# Editing a minibinder against a YkuD domain protein

The target is a YkuD domain-containing protein from Pseudomonadota. Its binding site combines strands, helical segments and loops, and the binder is a 63-residue miniprotein with three helices and a short C-terminal tail.

Target sequence: MGACAAASTSDAATASPEARLVTHWILDSHDNQGKPFAVVDKKGGQVHIHAADGHLIGSSPALLGLAPGDTAIADIAHRTPASLRPFERTTPAGRFESQPGRNLHGEDIVWLDYAASLAIHRLRPAPAAERRAQRLASASPADNRISLGCVVVPVAFYEQVVAPMLGHARAVVYVLPEDQPVRGFFEAQGL

Starting binder: MTSRERLERVLDIGRRSRDDPAAIEEMLEILLAWRAAGHKDFPGLSDEDFDDALARVRQTYIF

Co-folded model of the target and the binder:
């Protein structure tokens, strides 16, 4: 596969070894089933959006769940946001068949797990004390941990990359584990 | 009033409560309580209808 002339050349867009490993596995196995896909690198605080053929379309910092961890609590579907304790606010690892949709206010979002209300969405106005815009601009991935579990990206990145690539049809989102090895993790998801 | 109309009234409150996290929490508590009460109190609504409403309300949180 030849290099695409439209590929990003940004210094900030370099994918981690783990993200590259998973991307290679996705393409070799055809796991994305001919759909665009995203790779969410929790350790690096980054999201990478790929065309169906594996071309990188764009990369961005992302806000992630406050707590490290690869699983959601068992009763997440029965909880309110205010009831979630800090250690419960994880972005779960896994393979998600994403679905475009709208929230109650009509904002378009990309659902990762409908029942758990896990999604990719734009940075929204938030309490000033949370400093979300500054966290997104930070070079330290630890600063990106603030959300209830959703993957939150800058507005421009959402509109220029996420919406065109994931906002019109089902796609695949791979959230990398952070408390276990990535090698073999997605292969264990089975048929 | 039908069960769907009752659900839509709660959602309409949420549509108007953009910058009020406490109102969103109260709505979610109401919807969770209705889901737990089961379908006999809300004929014509499925678990999916409640899950959809909950998901859409939750995704307005964190402004």
């Amino acid at each position: 596969m030849g290099a695409c002339a439209a590929a990003s050349t940004s210094d900030a867009a370099t994918a981690s070894p783990e993200a590259r490993l998973v991307t290679h596995w996705i393409l070799d196995s055809h796991d994305n089933q001919g759909k665009p896909f995203a790779v969410v690198d929790k350790k690096g605080g980054q999201v990478h959006i790929h065309a169906a053929d594996g071309h990188l379309i764009g990369s961005s910092p992302a806000l992630l769940g406050l707590a490290p961890g690869d699983t959601a609590i068992a009763d997440i579907a029965h909880r309110t946001p205010a009831s979630l304790r800090p250690f419960e606010r994880t972005t779960p690892a896994g393979r998600f068949e994403s679905q475009p949709g709208r929230n109650l206010h009509g904002e378009d979002i990309v659902w990762l797990d409908y029942a758990a209300s896990l999604a990719i969405h734009r940075l929204r106005p938030a309490p000033a004390a949370e400093r979300r815009a500054q966290r997104l601009a930070s070079a330290s991935p630890a600063d990106n941990r603030i959300s209830l579990g959703c993957v939150v990206v800058p507005v421009a990145f959402y509109e220029q990359v996420v919406a065109p690539m994931l906002g019109h049809a089902r796609a695949v989102v791979y959230v990398l584990p952070e408390d276990q090895p990535v090698r073999g993790f997605f292969e264990a998801q089975g048929l | 009033m039908t069960s769907r109309e009752r659900l839509e009234r709660v959602l309409d409150i949420g549509r108007r409560s953009r910058d009020d996290p406490a109102a969103i929490e109260e709505m979610l508590e109401i919807l969770l309580a209705w889901r737990a009460a089961g379908h006999k109190d809300f004929p014509g609504l499925s678990d999916e209808d409640f899950d959809d409403a909950l998901a859409r309300v939750r995704q307005t949180y964190i402004f």

At the start, binder helix 1 lies against target L104, helix 2 runs along target H78 to A82, and helix 3 meets target W111, Y114 and S117. Below, residues numbered up to 63 belong to the binder, and higher numbers to the target.

Nothing here has been assayed: the structures and all effects on binding are a model's predictions. Each mutant is compared with the parent sequence, meaning the best design up to that point.

## 1. V to W at position 57

V57, in helix 3, only grazes target L104. Predicted binding strength for this mutant seems lower than for the parent sequence. The model finds no reliable arrangement for the complex, so there are no new contacts to inspect. Tryptophan may simply be too large for the space valine occupies. V57 stays.

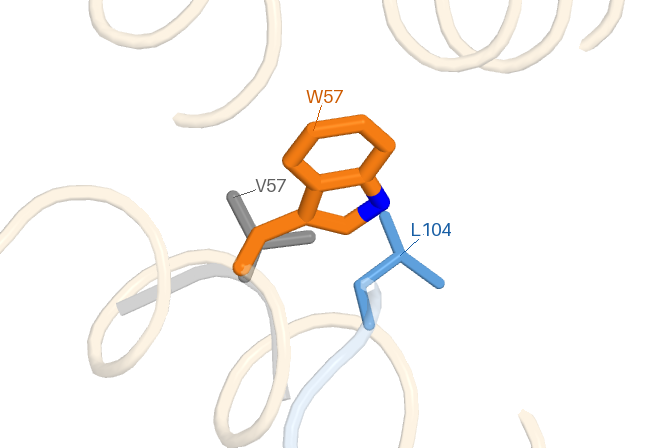
V to W at position 57 near target L104, with the old side chain in gray, the new one in orange and the target in blue. Dashes in these pictures mark polar contacts in a single prediction; some don't hold up in repeat predictions, and the text doesn't count them.

## 2. R to L at position 58

R58, also in helix 3, hydrogen-bonds to the backbone of target A77 and R79 and rests against S117. Under this edit, the computed affinity moves sharply downward. The mutant cannot be placed with confidence. Arginine is well suited to donating hydrogen bonds to a loop's exposed carbonyls, whereas leucine's side chain has no donors, so an anchor is probably lost. R58 stays.

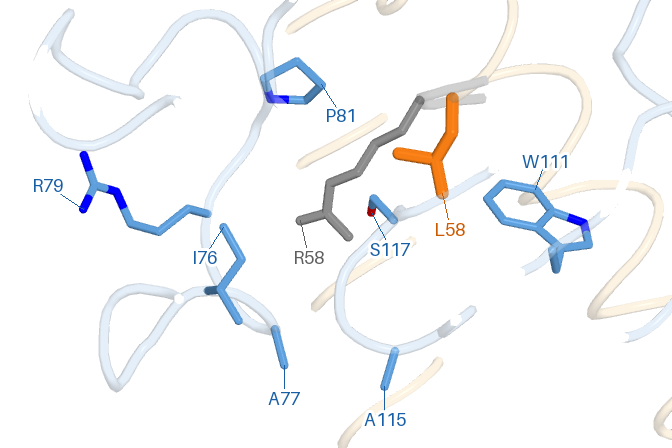
R to L at position 58, with target residues including A77, R79 and S117.

## 3. F to Q at position 63

F63 ends the tail and lies against target P125. The complex with this mutant is predicted to bind more tightly than with the parent sequence. Q63 sits against target H121 and C150, and its backbone hydrogen-bonds to that of L148. Binder Q59 also gains hydrogen bonds to target S117 and R124. A slimmer, polar end residue seems to let the tail settle more favorably. The edit is carried forward.

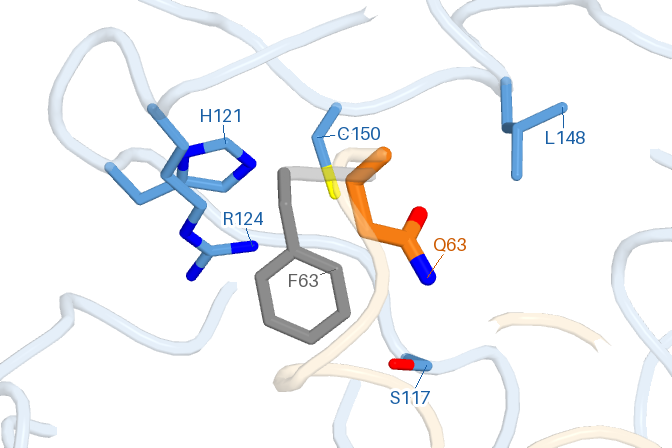
F to Q at position 63, with the old binder laid onto the new pose beside target H121, L148 and C150.

## 4. A to P at position 55

A55, in helix 3, touches the aromatic target residues W111 and Y114. For the proline mutant, the modelled affinity improves greatly. P55 keeps both contacts and adds S117. Elsewhere, the backbone of binder D52 hydrogen-bonds to target Y114, E25 packs against T80, and R35 reaches H78.

Proline often disrupts helices because it lacks a backbone NH. Here its compact ring plausibly fits the aromatic surface and fixes the backbone in a useful shape. P55 joins the parent sequence.

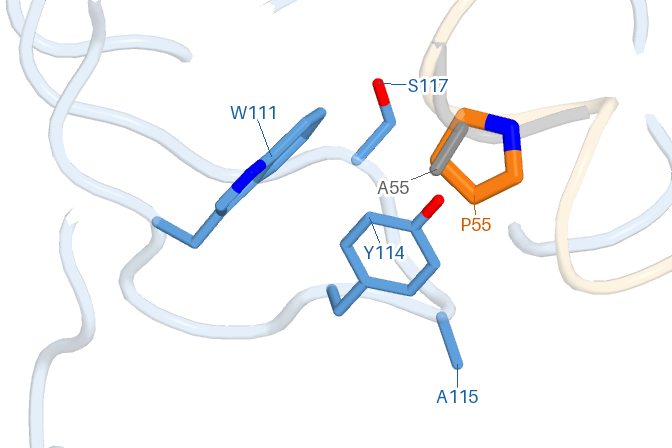
A to P at position 55, with target W111, Y114, A115 and S117.

## 5. Edits at positions 29, 60, 62 and 63

This mutant combines E to A at position 29, T to L at position 60, I to P at position 62 and Q to S at position 63. In helix 2, E29 brushes target T80. In the tail, T60 touches N103, L104 and H105, I62 touches A126, and Q63 meets H121, C150 and the L148 backbone.

Binding strength is expected to be higher than for the parent sequence. A29 remains at the fringe, L60 keeps L104 and H105, and S63 preserves the glutamine's contacts. P62 keeps A126 and adds a hydrogen bond from its backbone to target R132. Binder S17 gains hydrogen bonds to H105 and D19 meets P125, while R18 leaves H105 and R58 leaves P81.

Leucine may suit the nonpolar L104, and proline may stiffen the tail, but no edit can be credited alone. All four are kept.

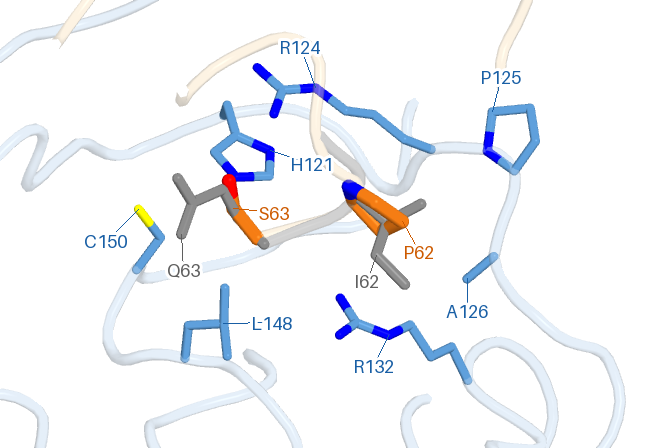
Q to S at position 63 and I to P at position 62, with target H121, A126, R132, L148 and C150.

## 6. R to I at position 6

R6 sits in helix 1 and makes no lasting contact with the target. With isoleucine there, the predicted affinity moves far downward. I6 is also out of contact, yet binder S17 loses a hydrogen bond to target H105, and D19 leaves P125. Contacts at position 6 cannot explain this; an indirect effect on the binder's fold is one possibility. R6 stays.

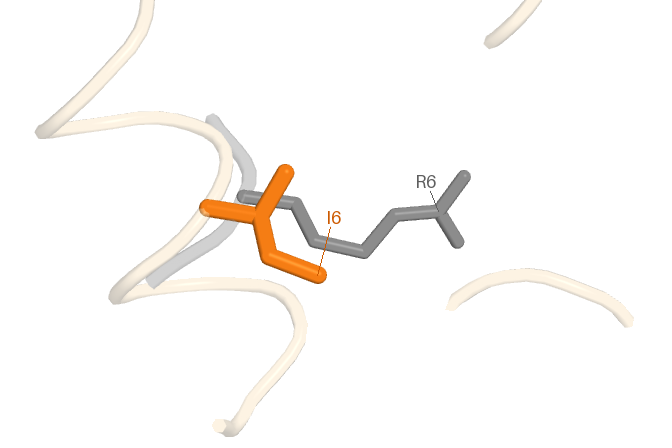
R to I at position 6, with no target residue near enough to draw.

## 7. A to M at position 29

A29 lies just within reach of target T80. The modelled complex with this mutant binds much less tightly than with the parent sequence, and its geometry is uncertain. Crowding is possible, but earlier designs accommodate glutamate here, so length alone is an incomplete explanation. A29 stays.

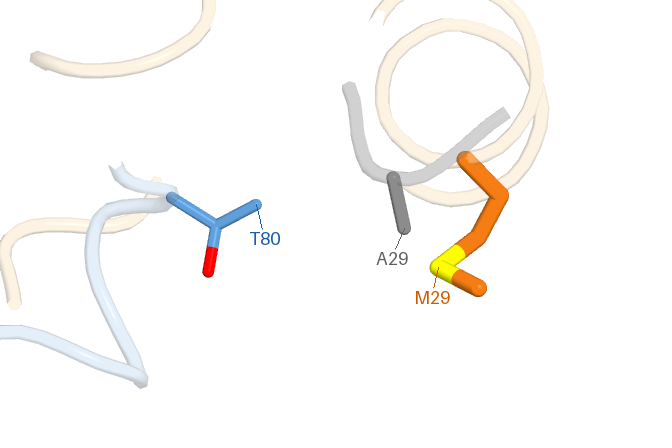
A to M at position 29, laid onto the earlier design's pose near target T80.

## 8. S to E at position 17

S17, in the loop after helix 1, hydrogen-bonds to target H105 through both backbone and side chain. For the glutamate mutant, the computed affinity declines steeply. E17 has no stable target contact. Binder G14 also loses its backbone bond to H105, D19 leaves P125, and P55 leaves A115. A longer, negatively charged side chain may displace this loop. The edit is dropped.

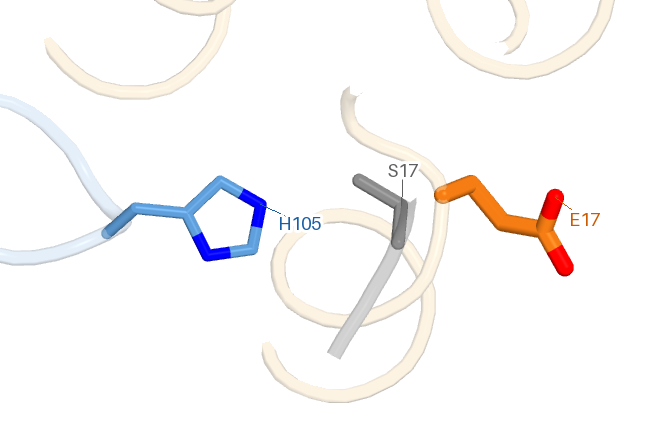
S to E at position 17, with target H105.

## 9. S to N at position 17

The same serine, with its bonds to target H105, now becomes a neutral amide. Predicted binding strength seems level with the parent sequence. N17 also loses touch with the target, and the contacts of G14 with H105, D19 with P125 and Y61 with L148 disappear.

However, binder R18 now packs against H105 and hydrogen-bonds to it, while R15 bonds to the L104 backbone. This compensation may be why asparagine is tolerated and glutamate is not. With no clear gain, S17 stays.

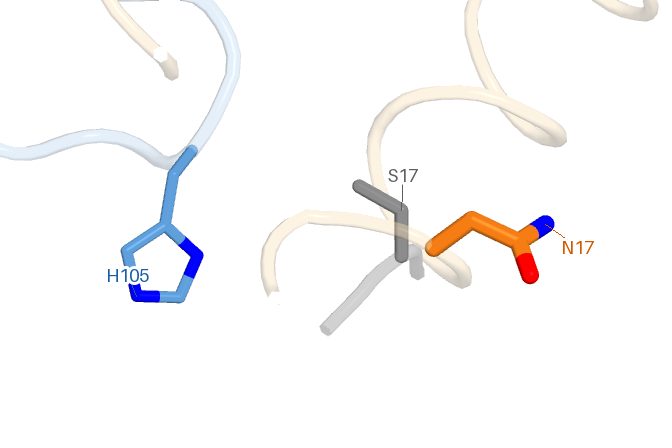
S to N at position 17, with target H105.

## 10. D to T at position 52

D52, in helix 3, hydrogen-bonds to target Y114 through its backbone. Under this edit, the expected affinity hardly moves. T52 keeps that bond, although binder R56 loses its own bond to Y114 and L32 leaves R79. A contact made by the backbone probably allows some freedom in the side chain. The parent sequence keeps D52.

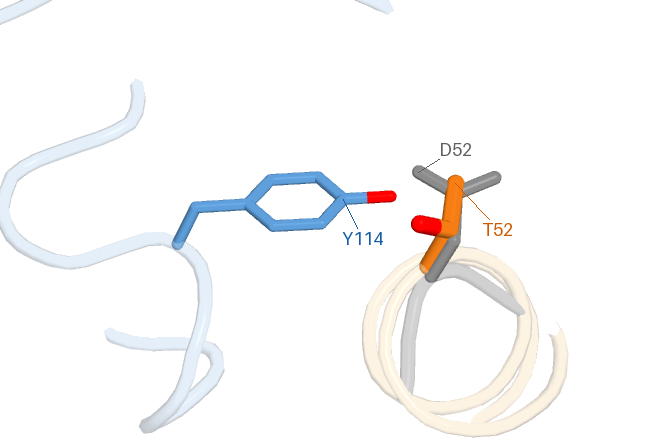
D to T at position 52, with target Y114.

## 11. Edits at positions 55, 60, 62 and 63

The edits are P to A at position 55, L to T at position 60, P to I at position 62 and S to F at position 63, all restoring starting residues. P55 contacts target W111, Y114, A115 and S117, and L60 contacts L104 and H105. P62 meets A126 and R132, while S63 meets H121, C150 and L148.

This complex is predicted to bind far less tightly than that of the parent sequence. A55 retains only W111 and Y114, and I62 merely skims L148. T60 touches H105 and bonds to the L104 backbone. F63 keeps the L148 backbone bond but trades H121 and C150 for R132. Binder G14 and S17 lose their bonds to H105, though R18 returns to it.

The decline agrees with the earlier single edits at positions 55 and 63, but each edit's share is unknown. None is kept.

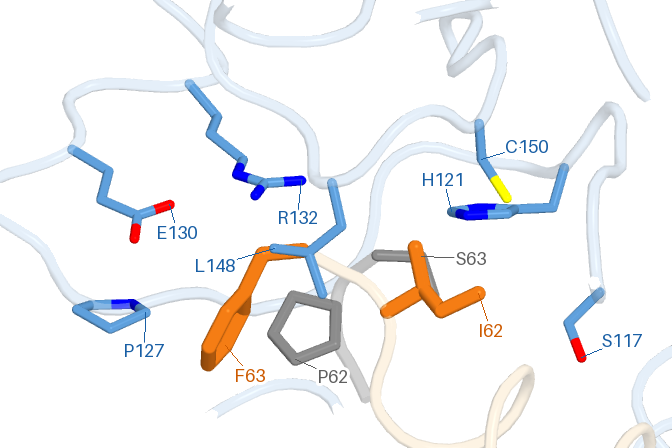
S to F at position 63 and P to I at position 62, with target H121, R132, L148 and C150.

## 12. L to I at position 28

L28, in helix 2, rests on target P81. For the isoleucine mutant, the modelled affinity holds steady. I28 touches both T80 and P81, while binder P55 leaves A115 and R56 loses its hydrogen bond to Y114. Either of these similarly sized nonpolar residues appears to serve. L28 stays.

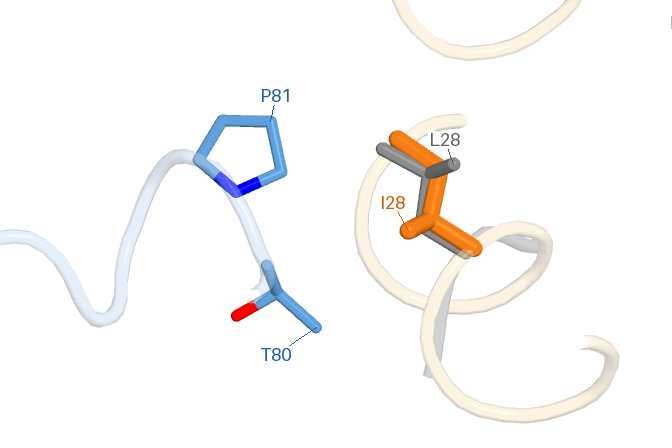
L to I at position 28, with target T80 and P81.

## 13. R to Y at position 35

R35, further along helix 2, lies against target H78 and hydrogen-bonds to it. Computed binding strength seems far lower than for the parent sequence. No dependable binding geometry emerges. A rigid ring may be unable to reproduce arginine's flexible reach to the histidine. R35 stays.

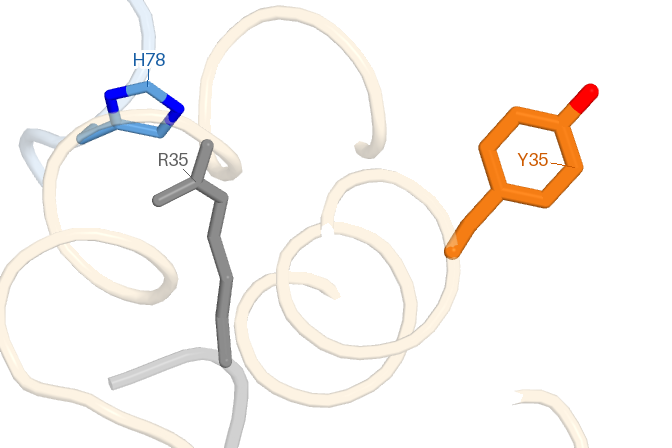
R to Y at position 35, laid onto the earlier design's pose near target H78.

## 14. Edits at positions 11, 17, 54 and 56

This mutant has L to A at position 11, S to T at position 17, L to T at position 54 and R to Y at position 56. L11, in helix 1, touches target L104, and S17 bonds to H105. In helix 3, L54 grazes A77, while R56 lies against N103, L104 and Y114, hydrogen-bonding to the latter two.

Under these edits, the predicted affinity moves steeply downward. The model cannot place the binder reliably. Losing two leucines could weaken packing, and tyrosine may not replace the arginine's contacts, but the causes cannot be separated. The parent sequence is unchanged.

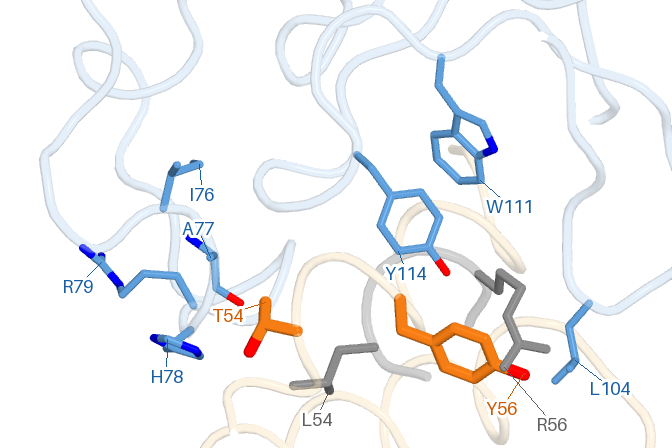
R to Y at position 56 and L to T at position 54, laid onto the earlier design's pose near target A77, L104 and Y114.

## 15. Edits at positions 19, 28, 54 and 60

Here the edits are D to R at position 19, L to W at position 28, L to F at position 54 and L to I at position 60. Loop residue D19 touches target P125, L28 touches P81, L54 brushes A77, and L60 meets L104 and H105.

The complex is expected to bind much less tightly than that of the parent sequence. Its structure is too uncertain to read contacts from. Added aromatic bulk, charge reversal or altered branching in the tail could each contribute. These edits are dropped.

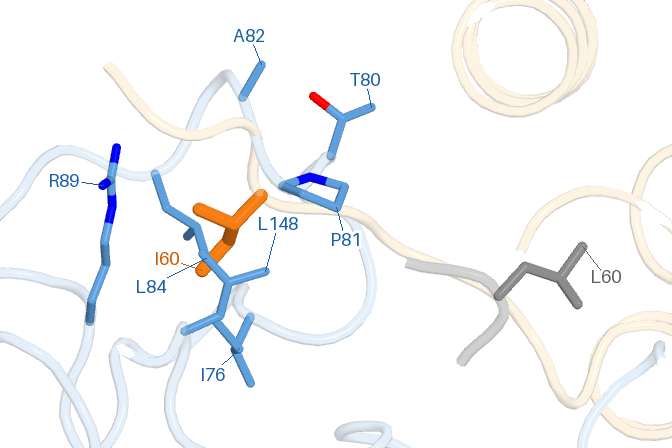
L to I at position 60, laid onto the earlier design's pose with target residues including P81, L84 and L148.

## What the predictions favor for this target

The best design is mutant 5, predicted to bind far better than the start. It differs from the starting binder in carrying A29, P55, L60, P62 and S63.

Final binder: MTSRERLERVLDIGRRSRDDPAAIEEMLAILLAWRAAGHKDFPGLSDEDFDDALPRVRQLYPS

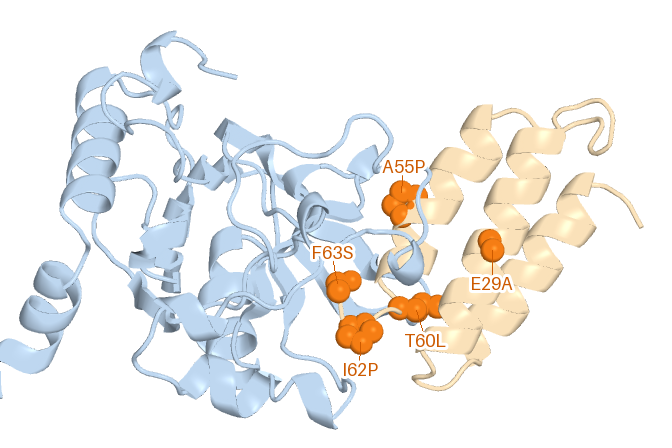
The final complex, with the target in pale blue, the binder in pale orange and side chains that differ from the start as orange spheres.

Helix 3 and the tail carry most of the modelled interface. The predictions favor proline at 55 against target W111 and Y114, and arginine at 58 to reach the backbone of A77 and R79. At 63 they favor a polar residue, glutamine or serine, beside H121 and C150. L60 and P62 are supported only as part of a group. Q59 bonds to N103, S117 and R124, but no mutant tests it.

On the flanks, the predictions favor arginine at 35 against target H78, leucine or isoleucine at 28 against P81, and a loop that hydrogen-bonds to H105, through either S17 or R18. Position 52 accepts aspartate or threonine.

They argue against tryptophan at 57, leucine at 58, phenylalanine at 63, tyrosine at 35, methionine at 29 and glutamate at 17. Isoleucine at 6 is also disfavored, so a position away from the interface is not necessarily free to change.